The target is a bacterial protein containing a desulfoferrodoxin ferrous iron-binding domain. Its site is a stretch of β-strands and adjoining loops, where aromatic and aliphatic side chains lie among histidines and arginines.

Target sequence: MTSESTLFCQVNTLATGPADTAKKHVPVISVPDVVKAGQPFTVIIKVGEVPHGMENGHFIQFVDLYCGHIYISRVDFTAELSKPEVSMSIVLHHAGKRPLRVFSRCNLHGIWEGTKEVNVTK

Starting minibinder, 64 residues: MIDLSKFKDLKEFEEKIYEVDGKKYKAELYPNNVPEDSPKLEEEEGVYIVIRNGKRYLLELEEV

A model of the two together, with the target as the first chain:
């Protein structure tokens, strides 16, 4: 598979996907540099660095938030009724440098990953 | 190679140190309620899906 259907068979990133497509699809994650274990904090997710449109037939379907391999939450979007921008409150339980991973899915351009490290302290 | 039954007393969101075969592991357990159409993540040493009483969990082990 060497076509647009391949974009749905793999996770695309800034490093692996077409650059102009990546700028609109790779999620950008904003969090505090340091958070406390067990204390809620805000994660802001925007798809992408260049805002993606939300037109019927071409839109961001959802974002999935992980910390490493730990699934945290999904936000679904409705074409014409939402922007692919999310602010949510989450809790991380254990100290360390933790990789937040966000996957976006575009109905035409597949699945894209953005990452952001957060330092969790006790 | 690691016998995952050695971690059966670990509770959700708990972090405990276990010694297994002379090595120490920091173990963490999380519910694993991933949507079916979420991307499949890469396999990683120390990360396991386990089923307990019909429920899916993620077990993370880090050698310490």
């Amino acid at each position: 598979m060497t076509s647009e259907s391949t974009l749905f068979c793999q996770v695309n990133t800034l490093a692996t996907g077409p650059a102009d497509t990546a700028k609109k699809h790779v999620p950008v994650i904003s969090v505090p540099d340091v958070v406390k274990a067990g204390q809620p904090f805000t994660v802001i997710i925007k798809v992408g660095e260049v805002p993606h449109g939300m037109e019927n037939g071409h839109f961001i379907q959802f974002v999935d938030l992980y910390c490493g391999h730990i699934y945290i939450s999904r936000v679904d979007f409705t074409a014409e009724l939402s922007k692919p921008e999310v602010s949510m409150s989450i809790v991380l339980h254990h100290a360390g440098k933790r990789p937040l991973r966000v996957f976006s899915r575009c109905n035409l351009h597949g699945i894209w990953e953005g990452t952001k490290e957060v330092n969790v302290t006790k | 190679m690691i016998d995952l039954s050695k971690f059966k007393d670990l509770k959700e969101f708990e972090e405990k140190i276990y010694e297994v075969d002379g090595k120490k592991y920091k173990a963490e357990l999380y519910p694993n309620n991933v949507p079916e159409d979420s991307p499949k993540l890469e396999e990683e040493e120390g990360v396991y899906i386990v089923i307990r009483n019909g429920k899916r969990y993620l077990l993370e082990l880090e050698e310490v």

All structures and effects on binding described here come from computational prediction, not from experiment.

At the outset, the binder's first two strands meet the target's His93, His94 and Arg98. A long binder loop crosses the target's Tyr66, Tyr71, Arg74 and Phe103, and the third and fourth strands reach its His69 and Ile70. Each step alters the best design so far, which we call the parent sequence.

## Step 1: Position 15

What's the likely effect of E15Q? Likely a gain in binding. The binder's Glu15, on the first strand, rests against the target's His94, and glutamine does the same without the charge. Elsewhere, binder Tyr30 loses its hydrogen bond to His94 and binder Pro39 leaves the target's Val11, so the contacts do not explain the gain. E15Q is carried forward.

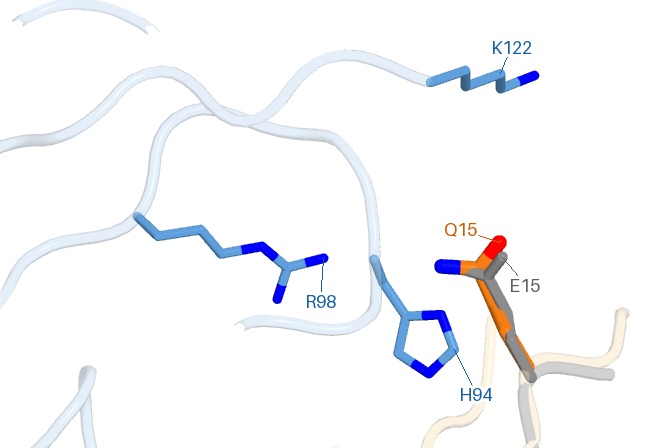
E15Q, with the old side chain in gray, the new one in orange, and the target's His94, Arg98 and Lys122 in blue. Dashes in these pictures mark polar contacts in a single prediction; only those that persist from model to model count as bonds in the text.

## Step 2: Positions 37 and 47

Does D37G+V47A weaken or strengthen the association with the target? It is predicted to strengthen it. In the binder's loop, Gly37 gives up the aspartate's salt bridge to target Arg74, while the backbone of neighbouring Glu36 gains a hydrogen bond to that arginine. Perhaps glycine's flexibility lets the loop settle differently. On the third strand, the smaller Ala47 still meets target His69, though binder Glu42 loses its links to that histidine and to target Arg101. Neither substitution can be credited alone, and both join the parent sequence.

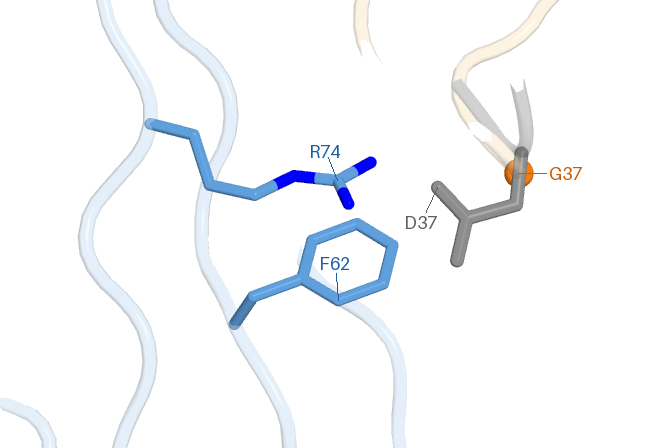
D37G beside the target's Phe62 and Arg74.

## Step 3: Positions 33 and 41

Consider N33M+L41E. Does it raise, lower or preserve binding? It lowers predicted binding sharply, and the binder can no longer be placed reliably. In the parent's loop, Asn33 only grazes target Tyr71, whereas Leu41 nestles among the target's Tyr66, His69, Arg101 and Phe103. Burying a carboxylate there is a plausible cost, though the pair leaves the cause open. Neither substitution is kept.

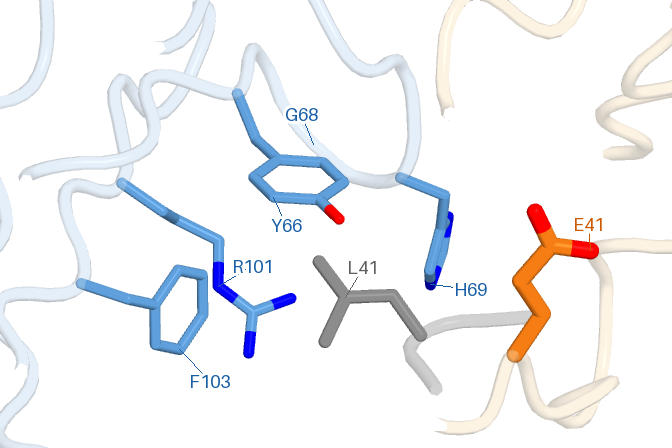
L41E, with the variant laid onto the parent's pose, among the target's Tyr66, His69, Arg101 and Phe103.

## Step 4: Position 44

What should we expect from E44K? Likely a large loss in binding. In the parent sequence, loop residue Glu44 lies against target His69, hydrogen-bonds to it and forms a salt bridge with target Arg101. Lysine finds no lasting partner, and binder Glu60 also loses contacts with His69. A positive charge probably suits this spot beside an arginine poorly. Glu44 stays.

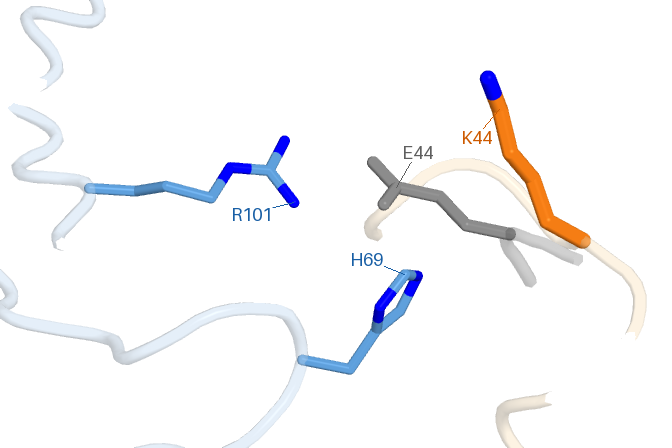
E44K with the target's His69 and Arg101.

## Step 5: Position 30

Does Y30R tighten or loosen the association? It loosens it greatly in the model. The binder's Tyr30, on the second strand, leans on target Ile70, while arginine holds no consistent contact. The binder shifts, gaining contacts at the target's His69 and Tyr71 but losing the first strand's hold on His93 and His94. The aromatic ring may help set the binder's orientation, and it is retained.

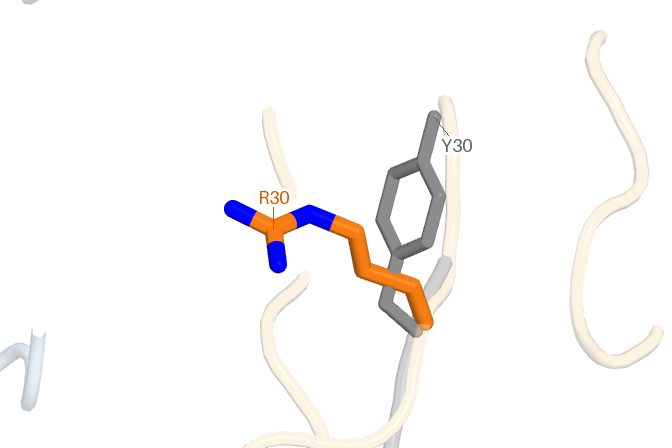
Y30R, with the old binder laid onto the new pose and no target residue near enough to draw.

## Step 6: Position 35

Take P35W. Does binding rise, fall or hold? It is predicted to fall steeply. The binder's Pro35 fits against the target's Tyr71 and Arg74, and with tryptophan there, no dependable arrangement of the complex emerges. Proline is compact and restricts the backbone, so added bulk, a looser loop or both may be responsible. The parent sequence stands.

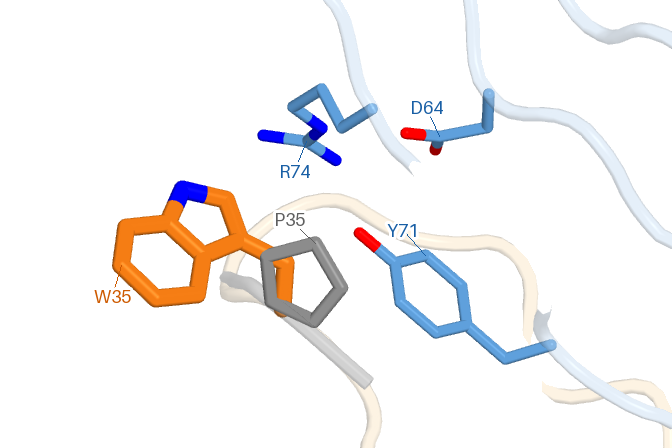
P35W near the target's Asp64, Tyr71 and Arg74.

## Step 7: Position 41

What's the likely effect of L41I? Likely no real change. Isoleucine keeps the leucine's contacts with the target's Tyr66, His69 and Phe103 but misses Arg101, while the backbone of binder Glu45 gains a hydrogen bond to His69. This patch seems to tolerate another hydrophobic side chain of the same size. With no clear gain, Leu41 remains.

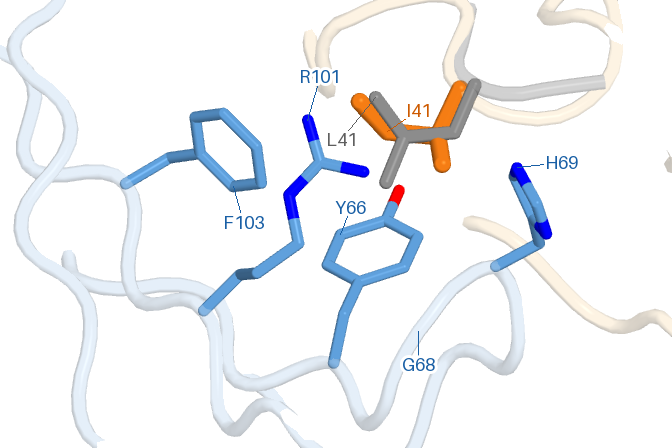
L41I amid the target's Tyr66, His69, Arg101 and Phe103.

## Step 8: Positions 33 and 44

Does N33D+E44K weaken or strengthen the association? It weakens the computed association severely. Binder residue 33 skims target Tyr71 before and after. Lys44 does touch target His69 this time, but it lacks the glutamate's hydrogen bond and its salt bridge to target Arg101. Binder Glu42 picks up both partners, apparently without making up the difference. The result agrees with E44K alone, although Asp33 may contribute. Both are dropped.

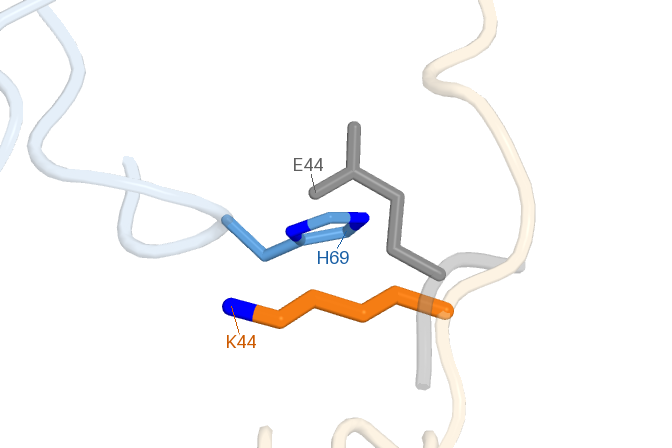
E44K beside the target's His69, with the old binder laid onto the new pose.

## Step 9: Position 35

Consider P35Y. Does it raise, lower or preserve binding? It lowers expected binding drastically. As with tryptophan, the binder has no trustworthy placement once its proline against the target's Tyr71 and Arg74 is gone. An aromatic ring can in principle stack on either residue, yet both variants suggest that this loop position needs proline's small size or rigidity. Pro35 is kept.

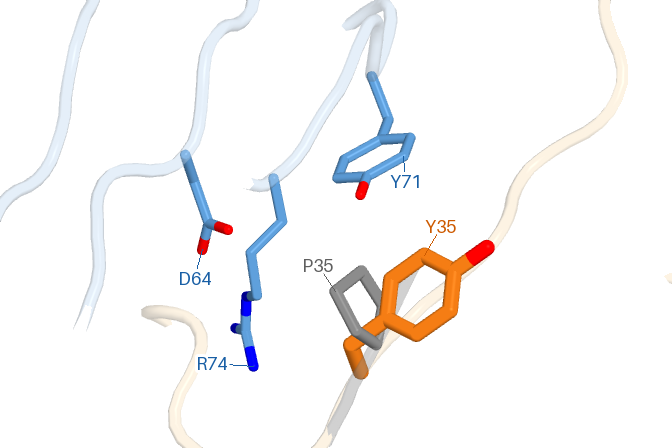
P35Y with the target's Asp64, Tyr71 and Arg74.

## Step 10: Position 30

What is Y30I likely to do? Likely it costs a great deal of binding. Isoleucine still meets target Ile70, but binder Phe13 loses its contact with target His93 and its backbone hydrogen bond to His94. Binder Glu28 trades close packing with His94 for a hydrogen bond. Both replacements of Tyr30 dislodge Phe13, which suggests that the tyrosine also supports the first strand's placement. The substitution is set aside.

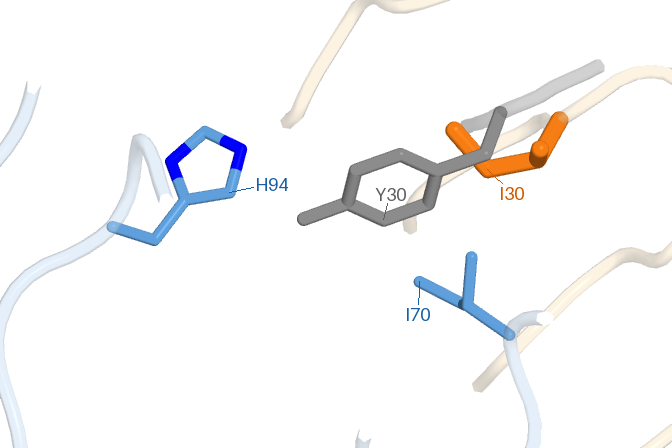
Y30I near the target's Ile70 and His94.

## Step 11: Positions 41 and 44

Is the association stronger or weaker with L41S+E44I? Far weaker, by prediction. The binder's small, polar Ser41 no longer holds the aromatic patch that leucine covers. Ile44 touches target His69 but can form neither the hydrogen bond to it nor the salt bridge to target Arg101, and binder Glu60 loses His69 contacts too. Either substitution could account for the decline, and neither is adopted.

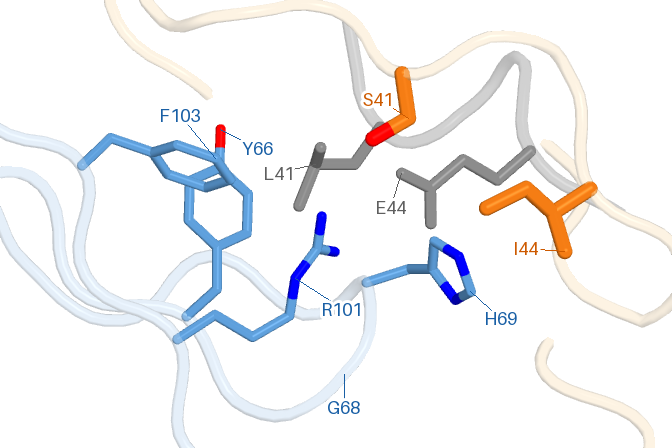
L41S+E44I with the target's Tyr66, His69, Arg101 and Phe103.

## Step 12: Positions 28 and 41

Now take E28I+L41M. Does binding go up, go down or stay level? Modelled binding goes far down. The binder's Met41 keeps all the leucine's partners. On the second strand, Ile28 stays against target His94 but forfeits the salt bridge to target Arg98, which pairs with binder Glu60 instead. Binder Phe13 and Gln15 lose their histidine contacts. Suspicion falls on position 28, though this pair cannot establish that. The parent sequence is unchanged.

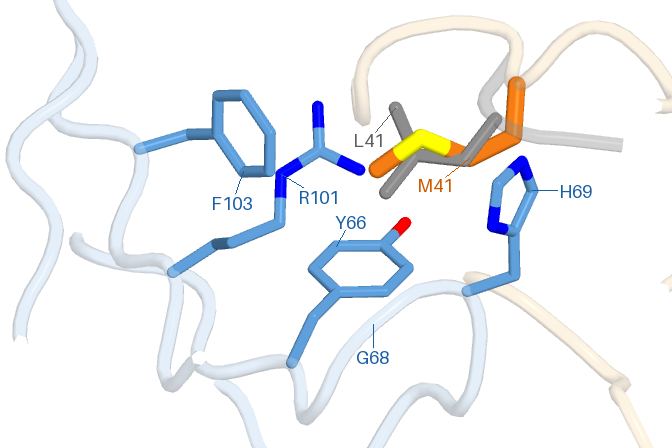
L41M among the target's Tyr66, His69, Arg101 and Phe103.

## Step 13: Position 28

What's the likely effect of E28M alone? Likely a large loss in binding. Methionine keeps neither the glutamate's contact with target His94 nor its salt bridge to Arg98, and binder Phe13 slips off target His93. Binder Lys26 no longer sits near the similarly charged Arg98, but any relief seems insufficient. This single substitution supports the inference that an acid matters here, and Glu28 stays.

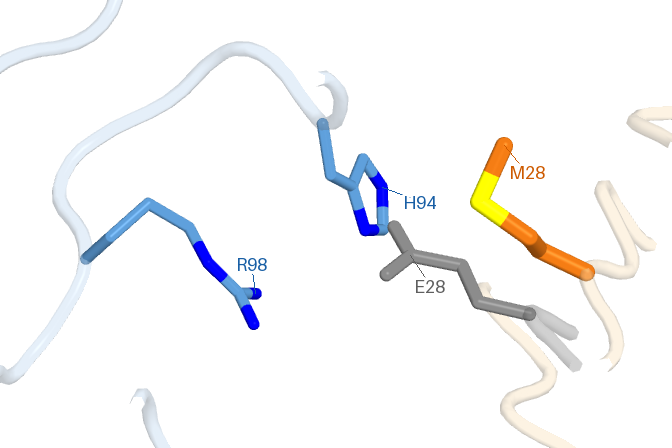
E28M beside the target's His94 and Arg98.

## Step 14: Positions 44 and 58

Does E44R+L58F weaken or strengthen the association? It is predicted to weaken it greatly. The binder's Arg44 merely brushes target His69, and the salt bridge to target Arg101 is gone. On the fourth strand, Phe58 keeps the leucine's contact with His69 but loses target Ile70. The charge reversal echoes E44K, although the bulkier ring may add its own cost. We keep neither.

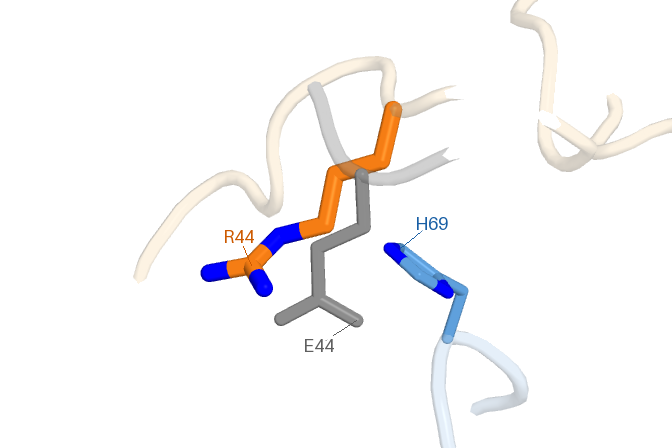
E44R near the target's His69, with the old binder laid onto the new pose.

## Step 15: Positions 34 and 41

Consider V34L+L41I. Does it raise, lower or preserve binding? It lowers computed binding by a wide margin. In the binder's loop, Leu34 reaches target Tyr66 as well as the valine's partner Tyr71, but Ser38 loses its hydrogen bond to target Asp64. Ile41 makes the same contacts as in step 7, where it is roughly neutral. That points to Leu34, alone or in combination, perhaps crowding the loop. The pair is discarded.

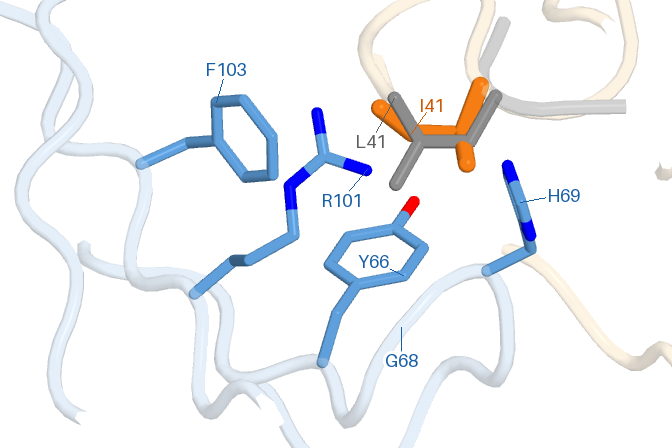
L41I against the target's Tyr66, His69, Arg101 and Phe103.

## Step 16: Positions 15 and 44

What should we expect from Q15N+E44N? Likely much weaker binding. Both binder side chains become shorter, and neither keeps a stable contact: Asn15 leaves the target's His94, and Asn44 leaves its His69 and Arg101. Binder Phe13 also comes away. Reach may matter at either position, as may the lost charge at 44, but the effects cannot be separated. The parent sequence carries on.

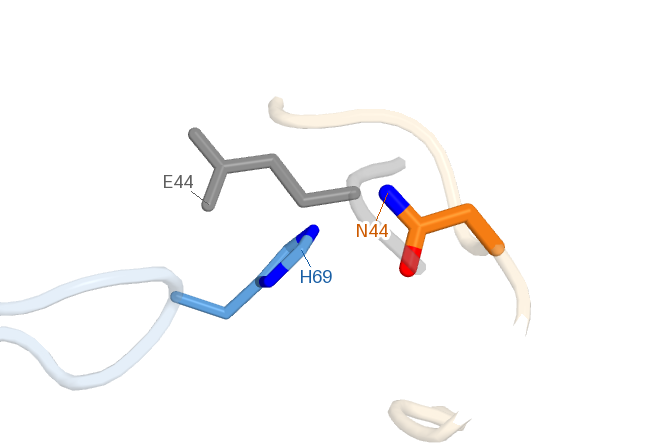
E44N by the target's His69, with the old binder laid onto the new pose.

## Step 17: Position 58

Does L58M weaken or strengthen the association? It does neither to any clear degree in the prediction. Like the binder's Leu58, methionine lies across the target's His69 and Ile70. A flexible nonpolar side chain of similar volume appears to do the same job, so leucine is retained.

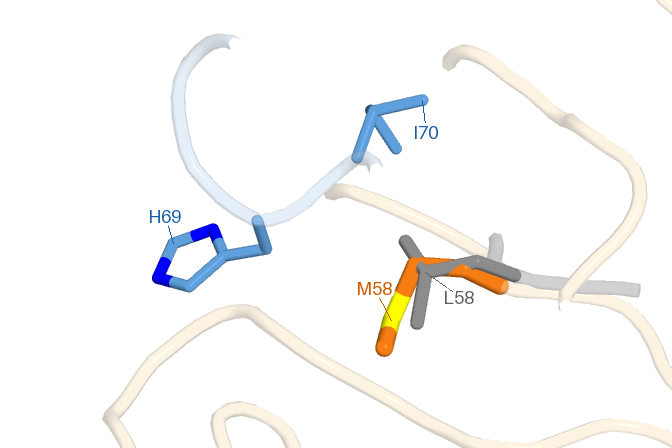
L58M with the target's His69 and Ile70.

## Step 18: Position 58

Take L58Q. Does binding rise, fall or hold? It is predicted to fall. Glutamine keeps the contact with target Ile70 but loses His69, and binder Glu60 loses its hydrogen bond to that histidine's backbone. Since the similarly sized methionine is tolerated, the polar amide is the probable cause. Leu58 stays.

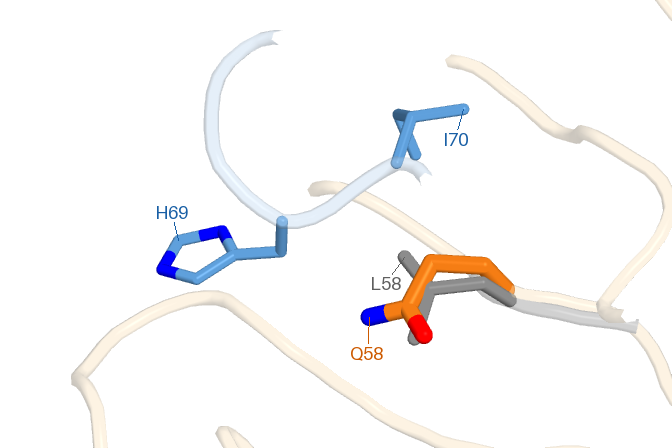
L58Q beside the target's His69 and Ile70.

## What the predictions favor

The best design overall is E15Q+D37G+V47A, which is predicted to bind better than the starting minibinder.

Final sequence: MIDLSKFKDLKEFEQKIYEVDGKKYKAELYPNNVPEGSPKLEEEEGAYIVIRNGKRYLLELEEV

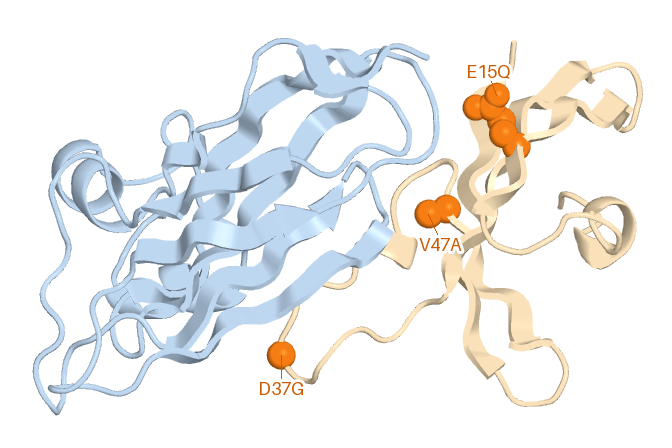
The whole final complex, with the target in pale blue, the binder in pale orange and the side chains that differ from the start as orange spheres.

So what does this target want? The predictions favor acids facing its arginines: binder Glu28 at target Arg98, and binder Glu44 at target Arg101 and His69. They also favor medium-sized nonpolar side chains at binder position 41, against the target's Tyr66 and Phe103, and at position 58, over its His69 and Ile70. Leucine serves at both, with isoleucine tolerated at 41 and methionine at 58.

The favored binder keeps Tyr30 on target Ile70 and a compact Pro35 against target Tyr71 and Arg74. It also keeps hydrogen bonds from its Phe13 backbone, Ser38 and Glu60 to the target's His94, Asp64 and His69, respectively. Neutral glutamine is preferred to glutamate at binder position 15, and the small Gly37 and Ala47 are favored as a pair.

The predictions argue against removing or reversing the charges at binder positions 28 and 44, placing aromatic bulk at 35, or exchanging Tyr30 for arginine or isoleucine. They also disfavor a polar side chain at 58 and, on the less certain evidence of paired substitutions, a polar one at 41 or a larger one at 34.